Researcher: The target is a hemerythrin-like domain-containing protein from Bdellovibrionota.

Target sequence: MSDNLKPFEWTESLTLGVSSMDQQHHQLVDLINKLVDELNKGEPSNIKKQFDTLCQFVVKHFSDEENLMQSEGFPGIETHKVIHKQLLEKVGTFASSIENGNLDKNGLMSFLTMWLKSHIMGIDKKYSEHINGKKGAA

Starting minibinder: LEELKRLERRLKRILEMLQSMFEDVERMMRRTSNPEVRRLLRRIKRTVTDRIEVVLIILLRVMMKIDREERRMQQ

In silico complex, binder last:
């Protein structure tokens, strides 16, 4: 019944209209879906490898977002950084579970799906509106 | 601990409802060419986005509290 995890499906509601971040969000979805594939196959070393790859990209992505927000003068950057830190801390708890061999696969994917949608819809859209509003005003 | 886990589950459901509302509003915005309707929908979208942010912040705090309690119980 819960044998196979479903891939994350891209929807247009996730598009920010900031090309560099939209590209990175597509890459993030691709990496998440590669992790889904490895979780369904069940080989622990491959799961760890793909999870580590995903985490490295998330750290890079958050750094790039924060640099963009800084350079554009986004007033909400400090709140955004706090949320990024909290997301990384929660992701870290899953890394420990993988190392200990007690990973909750459904819990991980539920978290990643919830995180990605909420991160984009709830917090990334704010900086994209700031950036795109400046371009429209110019 | 069990109350925090119940709260976590309820906040996840609330967040999912808000995400669905966001997607509905975006679909309506894509379908309309009426500038007044688009302006009203944009206001609704900002409200939904603000609520997603608030719920996400609270949910992450609850998740971290649960993680701390579980680690404390193991120590």
């Amino acid at each position: 019944m819960s044998d196979n995890l479903k891939p994350f499906e891209w929807t247009e509601s996730l598009t920010l209209g900031v090309s560099s971040m939209d590209q990175q969000h597509h890459q993030l979805v691709d990496l998440i879906n590669k992790l889904v594939d490895e979780l369904n196959k069940g080989e622990p070393s491959n799961i760890k490898k793909q999870f580590d790859t995903l985490c490295q990209f998330v750290v890079k992505h958050f750094s790039d977002e924060e640099n963009l927000m800084q350079s554009e003068g986004f007033p909400g950057i400090e709140t955004h950084k706090v949320i990024h830190k909290q997301l990384l801390e929660k992701v870290g708890t899953f890394a420990s579970s993988i190392e200990n061999g007690n990973l909750d696969k459904n819990g991980l994917m539920s978290f990643l799906t919830m995180w990605l949608k909420s991160h984009i819809m709830g917090i990334d859209k704010k900086y994209s509106e700031h950036i795109n509003g400046k371009k429209g005003a110019a | 601990l069990e109350e925090l886990k119940r709260l976590e589950r309820r906040l996840k459901r609330i967040l999912e409802m808000l995400q669905s509302m966001f997607e509905d509003v975006e679909r309506m915005m894509r379908r309309t060419s009426n500038p007044e309707v688009r302006r009203l929908l944009r206001r609704i979208k900002r409200t939904v986005t603000d609520r997603i942010e608030v719920v996400l912040i609270i949910l992450l705090r609850v998740m971290m509290k649960i993680d701390r309690e579980e680690r404390r119980m193991q120590q």

Modeller: All structures and binding effects discussed here are computed rather than measured.

Researcher: Do the binder mutations E53->K and I57->V raise, lower or preserve binding?

Modeller: They lower predicted binding sharply, so the starting design remains the incumbent, our best so far. On binder helix 2, E53 forms a salt bridge with target K126 and lies against I123, while I57 meets target I83. The variant cannot be placed reliably. Lysine probably repels K126, though the shorter valine may also cost packing.

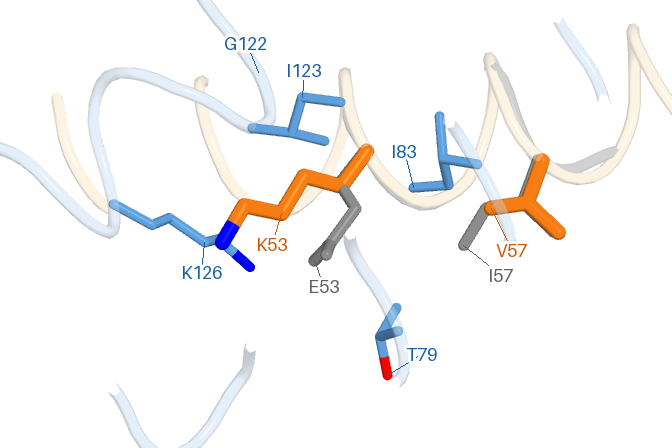
E53->K and I57->V laid onto the earlier pose near target I83, I123 and K126, with old side chains gray, new ones orange and target residues blue. Here and below, any dashes link polar atoms that lie close in one sampled model; some don't hold up in repeat predictions, and the text doesn't count them.

Researcher: Do E23->A and E26->D disrupt association with the target?

Modeller: No, predicted association is about the same, and the incumbent stays. Shortening these helix 1 residues removes position 23's packing with target M121 and position 26's salt bridge to target K125. Those contacts appear dispensable here.

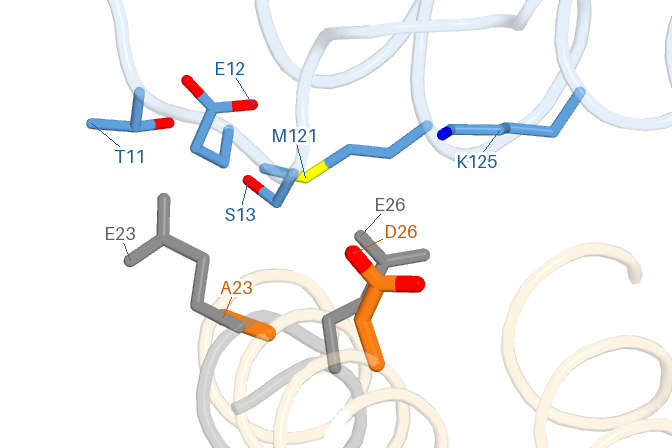
E23->A and E26->D beside target E12, S13, M121 and K125.

Researcher: Should K12->T, Q19->L, I52->S and L56->F go into affinity maturation?

Modeller: No; they are predicted to undermine binding severely. Binder K12 only grazes the target, but Q19 on helix 1 hydrogen-bonds to target S118, which I52 and L56 also touch from helix 2. No dependable pose emerges. Leucine cannot make that hydrogen bond and serine offers little packing, but no single mutation can be blamed.

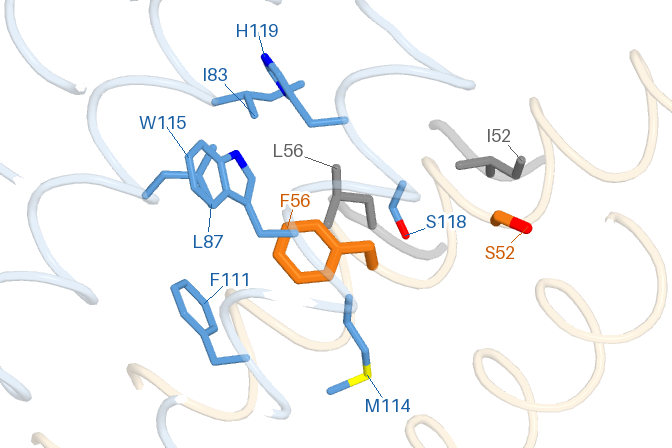
L56->F and I52->S near target M114, W115 and S118.

Researcher: What do E23->Y, E26->Y, M63->R and M64->R do to binding?

Modeller: They greatly lower it in the prediction, leaving the pose uncertain. In the incumbent, M63 on helix 2 rests against target K90 and F111, and M64 against target E89. Since the glutamates tolerate shortening, likelier causes are the tyrosines' bulk or arginine's charge beside that lysine and phenylalanine.

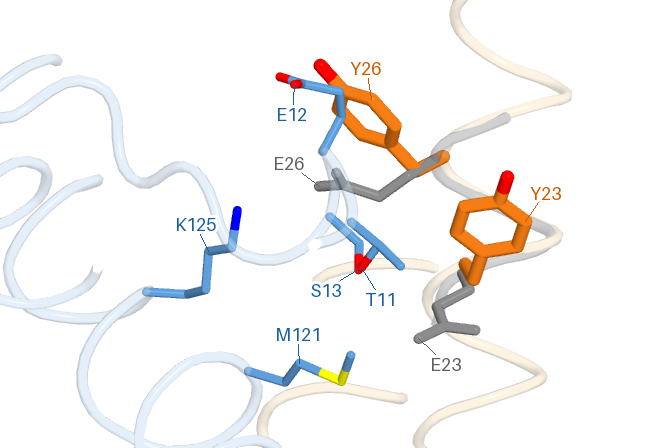
E23->Y and E26->Y laid onto the earlier pose near target S13, M121 and K125.

Researcher: Do D50->T and L56->N disrupt association?

Modeller: Yes, predicted association weakens. On helix 2, D50 pairs with target K126 and L56 covers target S118. The variant has no trustworthy pose, but losing the charge, or putting a polar amide into a packed site, could explain the decline.

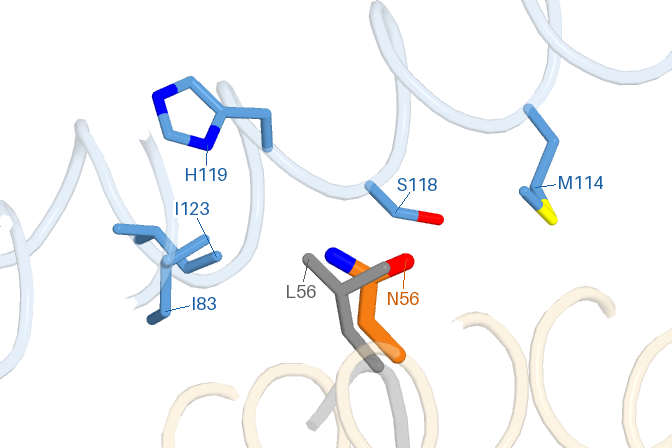
L56->N near target M114, S118 and I123.

Researcher: Should Q19->H and L60->M be carried forward?

Modeller: Yes; they boost predicted binding greatly, and this design becomes the incumbent. Histidine keeps glutamine's hydrogen bond to target S118, adds one to its backbone, and extends its packing from K117 and M121 to M114 and S118. On helix 2, M60 retains target Q86 and F111 and also reaches W115. A flat polar ring and a longer, flexible hydrophobic chain may both improve the fit.

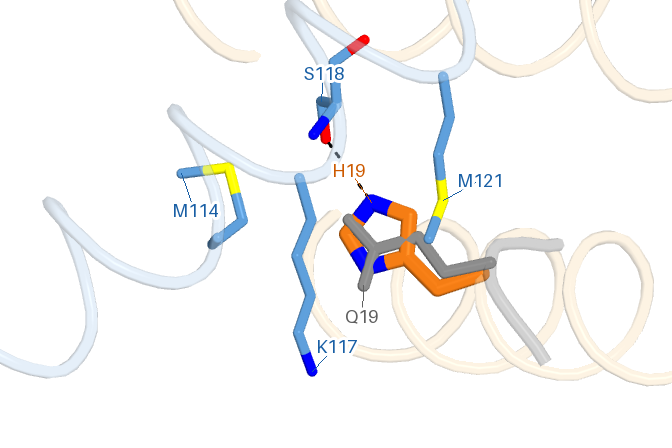
Q19->H among target M114, K117, S118 and M121.

Researcher: Do H19->Y and E23->W raise, lower or preserve binding?

Modeller: They lower modelled binding steeply. Tyrosine still hydrogen-bonds to target S118 but loses its backbone and M121. Tryptophan gives up glutamate's hydrogen bonds to target T11 and S13, and binder E26 separates from target K125. The larger rings may keep helix 1 from seating.

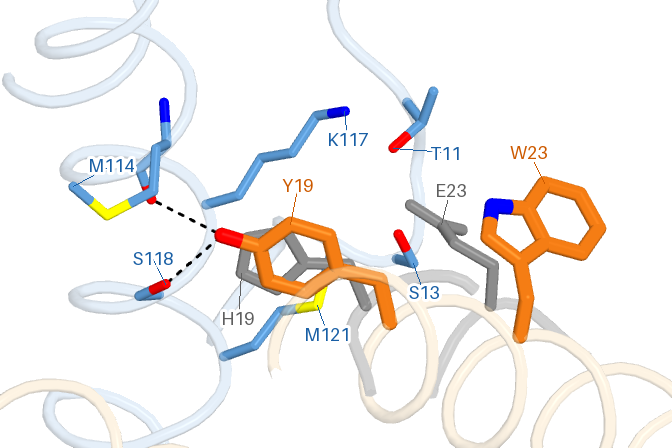
H19->Y and E23->W near target T11, S13, S118 and M121.

Researcher: Is association disrupted by L59->M and R61->Q?

Modeller: No, it is essentially unaffected in the prediction, and the incumbent stands. On helix 2, methionine touches target M114 more lightly than leucine does, while binder E16 picks up contact with that residue. Position 61 only brushes target Q86 either way.

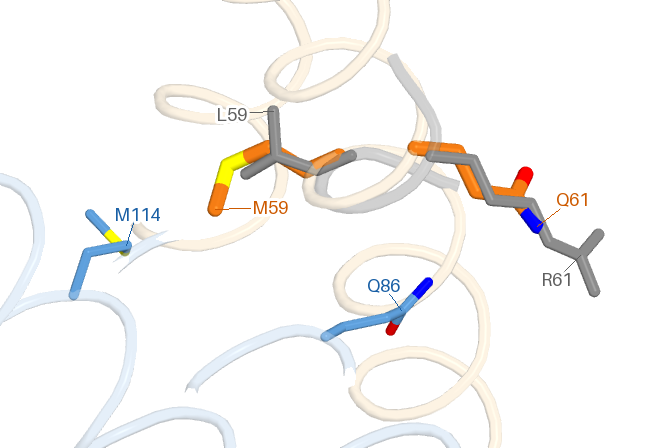
L59->M and R61->Q with target M114 and Q86.

Researcher: Do H19->E and M64->Y belong in affinity maturation?

Modeller: No; they are expected to undermine binding badly. Glutamate keeps the hydrogen bonds to target S118 but loses M114, and tyrosine abandons methionine's packing with target Q86 and E89. Binder T49 also loses its bond to the backbone of target M121. Hydrogen bonding to S118 seems insufficient without the surrounding fit.

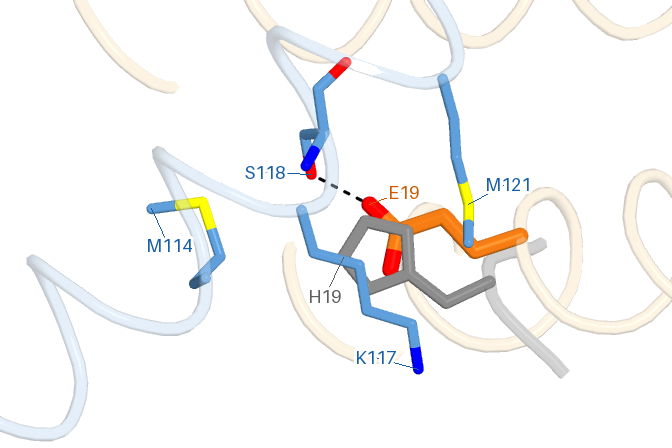
H19->E among target M114, K117, S118 and M121.

Researcher: How does binding respond to T49->S and M64->L?

Modeller: Predicted binding rises, giving a new incumbent. On helix 2, serine keeps the bond to target M121's backbone but sheds threonine's packing with G122 and K126. Leucine holds target Q86 and E89 and adds K90, and binder R68 gains a salt bridge to E89. These gains may outweigh the hydrogen bonds lost at binder H19 and E23.

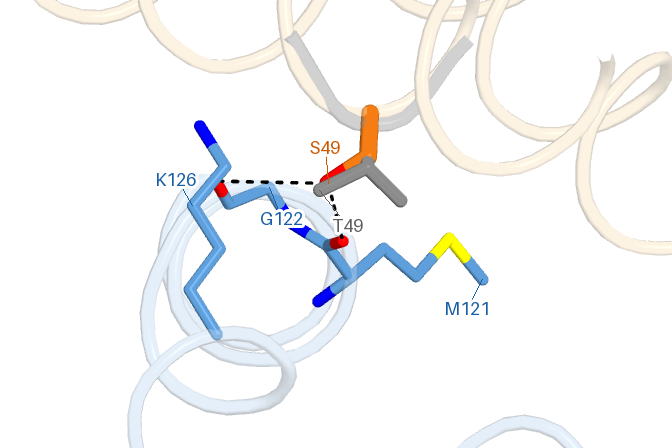
T49->S beside target M121, G122 and K126.

Researcher: Do T47->G and Q74->N disrupt association?

Modeller: No, computed association hardly moves, and neither is adopted. These helix 2 positions make no lasting contact with the target before or after, which probably explains the tolerance, even for helix-weakening glycine.

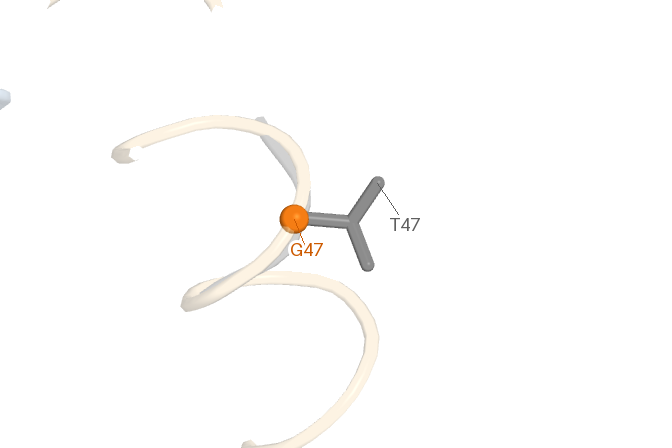
T47->G, with no target residue close enough to draw.

Researcher: Should I52->K and M63->V be kept?

Modeller: No; predicted binding falls drastically, with no reliable pose. Binder I52 fits against target S118, M121 and G122, and binder M63 against target F111. Lysine would probably bury a charge in a snug site, and valine may be too short to reach the aromatic ring.

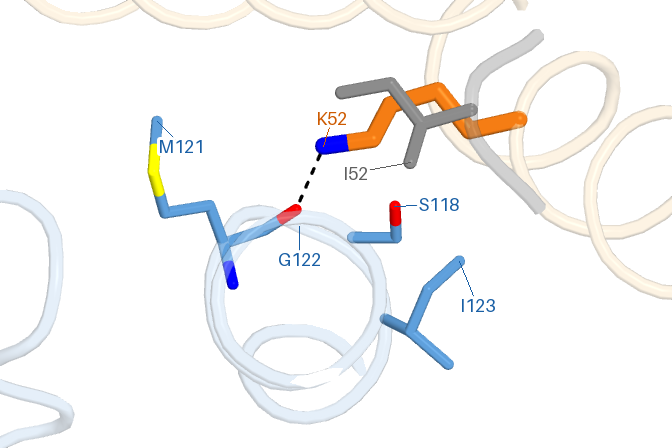
I52->K near target S118, M121, G122 and I123.

Researcher: Do D50->E and I52->L raise, lower or preserve binding?

Modeller: They lower it in the model. The longer glutamate loses aspartate's salt bridge to target K126. Leucine keeps target M121 and G122 but, unlike isoleucine, misses S118. Charge and hydrophobicity are conserved, so length or branching seems to matter.

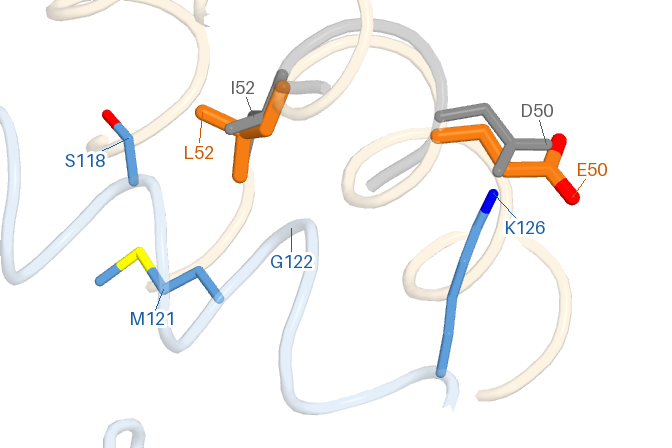
I52->L and D50->E with target S118, M121, G122 and K126.

Researcher: Do H19->Q and M63->I disrupt association?

Modeller: Yes, modelled association is weaker. Glutamine hydrogen-bonds to target S118 and the M114 backbone, but lacks histidine's packing against S118. Isoleucine keeps target F111 and adds K90, while binder M60 loses target K90 and W115. Either mutation could be responsible.

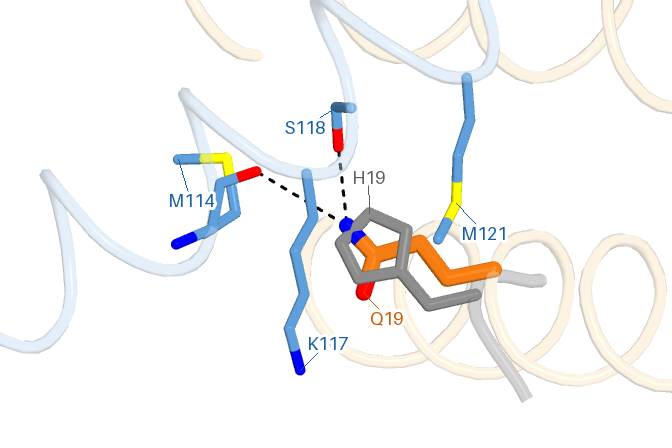
H19->Q among target M114, K117, S118 and M121.

Researcher: Should L56->Y and M63->I go into affinity maturation?

Modeller: Yes; they boost predicted binding, and both enter the incumbent. Where leucine meets only target S118, tyrosine spreads across M114, W115, S118 and I123, plausibly filling a largely hydrophobic hollow. Isoleucine again touches target K90 and F111, and binder E23 gains a salt bridge to target K117 as binder E26 loses its own. Since M63->I also appears in a weaker design, tyrosine is the likelier contributor, though it is not tested alone.

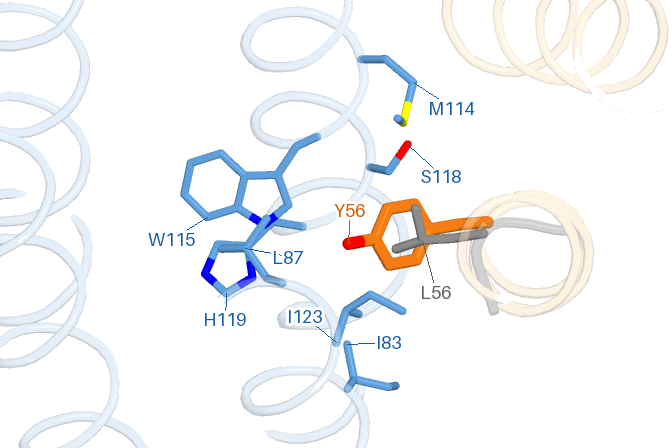
L56->Y near target M114, W115, S118 and I123.

Researcher: What happens to binding with L7->M, R13->M, E36->R and K45->E?

Modeller: It is predicted to rise, and this design takes over as incumbent. On helix 2, K45 sits near the like charge of target K125; glutamate turns that into a salt bridge, despite lying near target E129. Binder E26 also regains K125. Positions 7 and 13 on helix 1 and 36 on helix 2 stay clear of the target, so the charge reversal at 45 is the most plausible cause, though unproven.

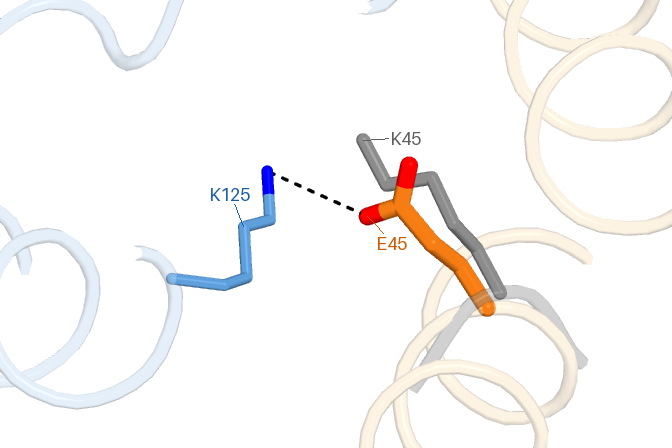
K45->E beside target K125.

Researcher: Is association disrupted by H19->Q and Y56->L?

Modeller: Yes, restoring these starting residues weakens predicted association. Leucine keeps target S118 but gives up M114, W115 and I123, and binder E23 loses target K117. Glutamine still hydrogen-bonds to S118. The result fits a role for tyrosine's broad packing, without separating it from histidine's.

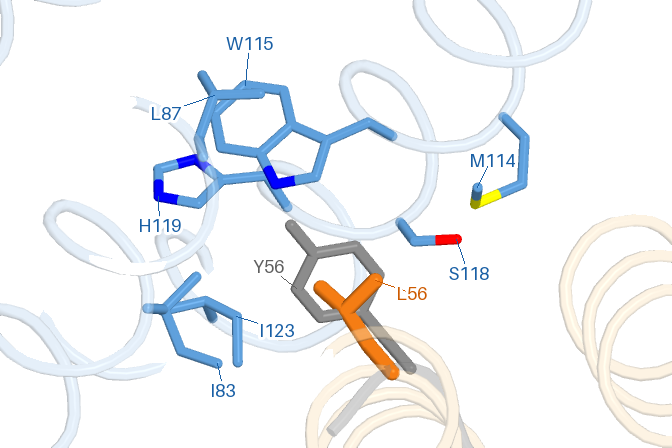
Y56->L near target M114, W115, S118 and I123.

Researcher: Should E45->D and R46->Q be carried forward?

Modeller: They are optional; predicted binding seems unaffected, so the incumbent stays. Aspartate preserves the salt bridge to target K125. Next to it on helix 2, glutamine replaces arginine's salt bridge to target E129 with a hydrogen bond, apparently an adequate substitute.

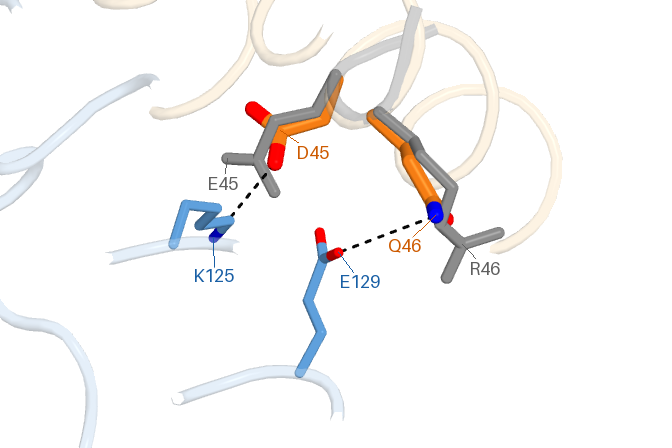
E45->D and R46->Q with target K125 and E129.

Researcher: Do K12->V, E16->D, I52->L and Y56->L raise, lower or preserve binding?

Modeller: They lower computed binding. Positions 12 and 16 on helix 1 have little or no target contact. Leucine at 52 again misses target S118, and leucine at 56 loses target M114 and I123, so thinner central packing is the probable cause.

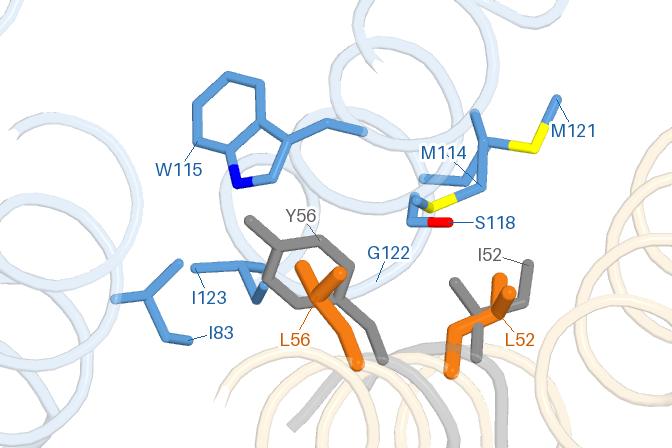
Y56->L and I52->L near target M114, W115, S118, M121 and I123.

Researcher: Which design is best overall?

Modeller: The incumbent carrying L7->M, R13->M, Q19->H, E36->R, K45->E, T49->S, L56->Y, L60->M, M63->I and M64->L. It is predicted to bind far better than the start, with a confidently modelled interface.

Final sequence: LEELKRMERRLKMILEMLHSMFEDVERMMRRTSNPRVRRLLRRIERTVSDRIEVVYIILMRVILKIDREERRMQQ

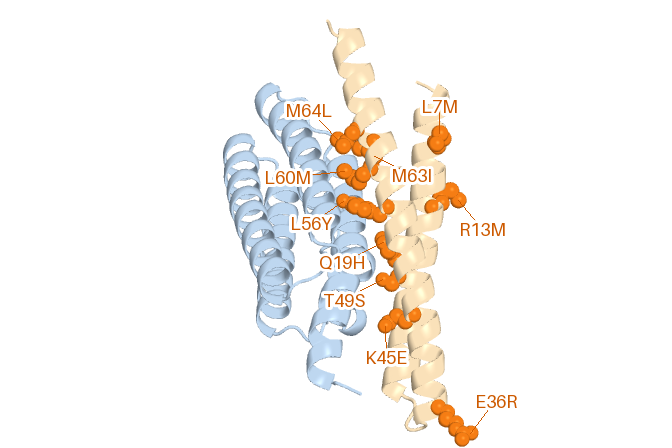
The final complex, with the target pale blue, the binder pale orange and side chains that differ from the start as orange spheres.

Researcher: What does this target want from a binder?

Modeller: The predictions favor close packing along the target helix from M114 to I123. That means histidine at binder position 19, hydrogen-bonding to target S118, with isoleucine at 52 and tyrosine at 56. Farther along, hydrophobic side chains at binder 60, 63 and 64 cover target F111, Q86, E89 and K90.

Around that core, they favor complementary charges: an acid at binder 45 for target K125, binder D50 and E53 for target K126, and binder D67 and R68 for target K90 and E89 respectively. A small hydroxyl side chain at binder 49 reaches the backbone of target M121.

They argue against lysine at binder 52 or 53, small polar residues at 52 or 56, tyrosine or glutamate at 19, bulky aromatics at 23, and arginines at 63 and 64. Even leucine at 52 appears only in designs predicted to be weaker. Because every design changes several residues, each preference for a single position remains an inference.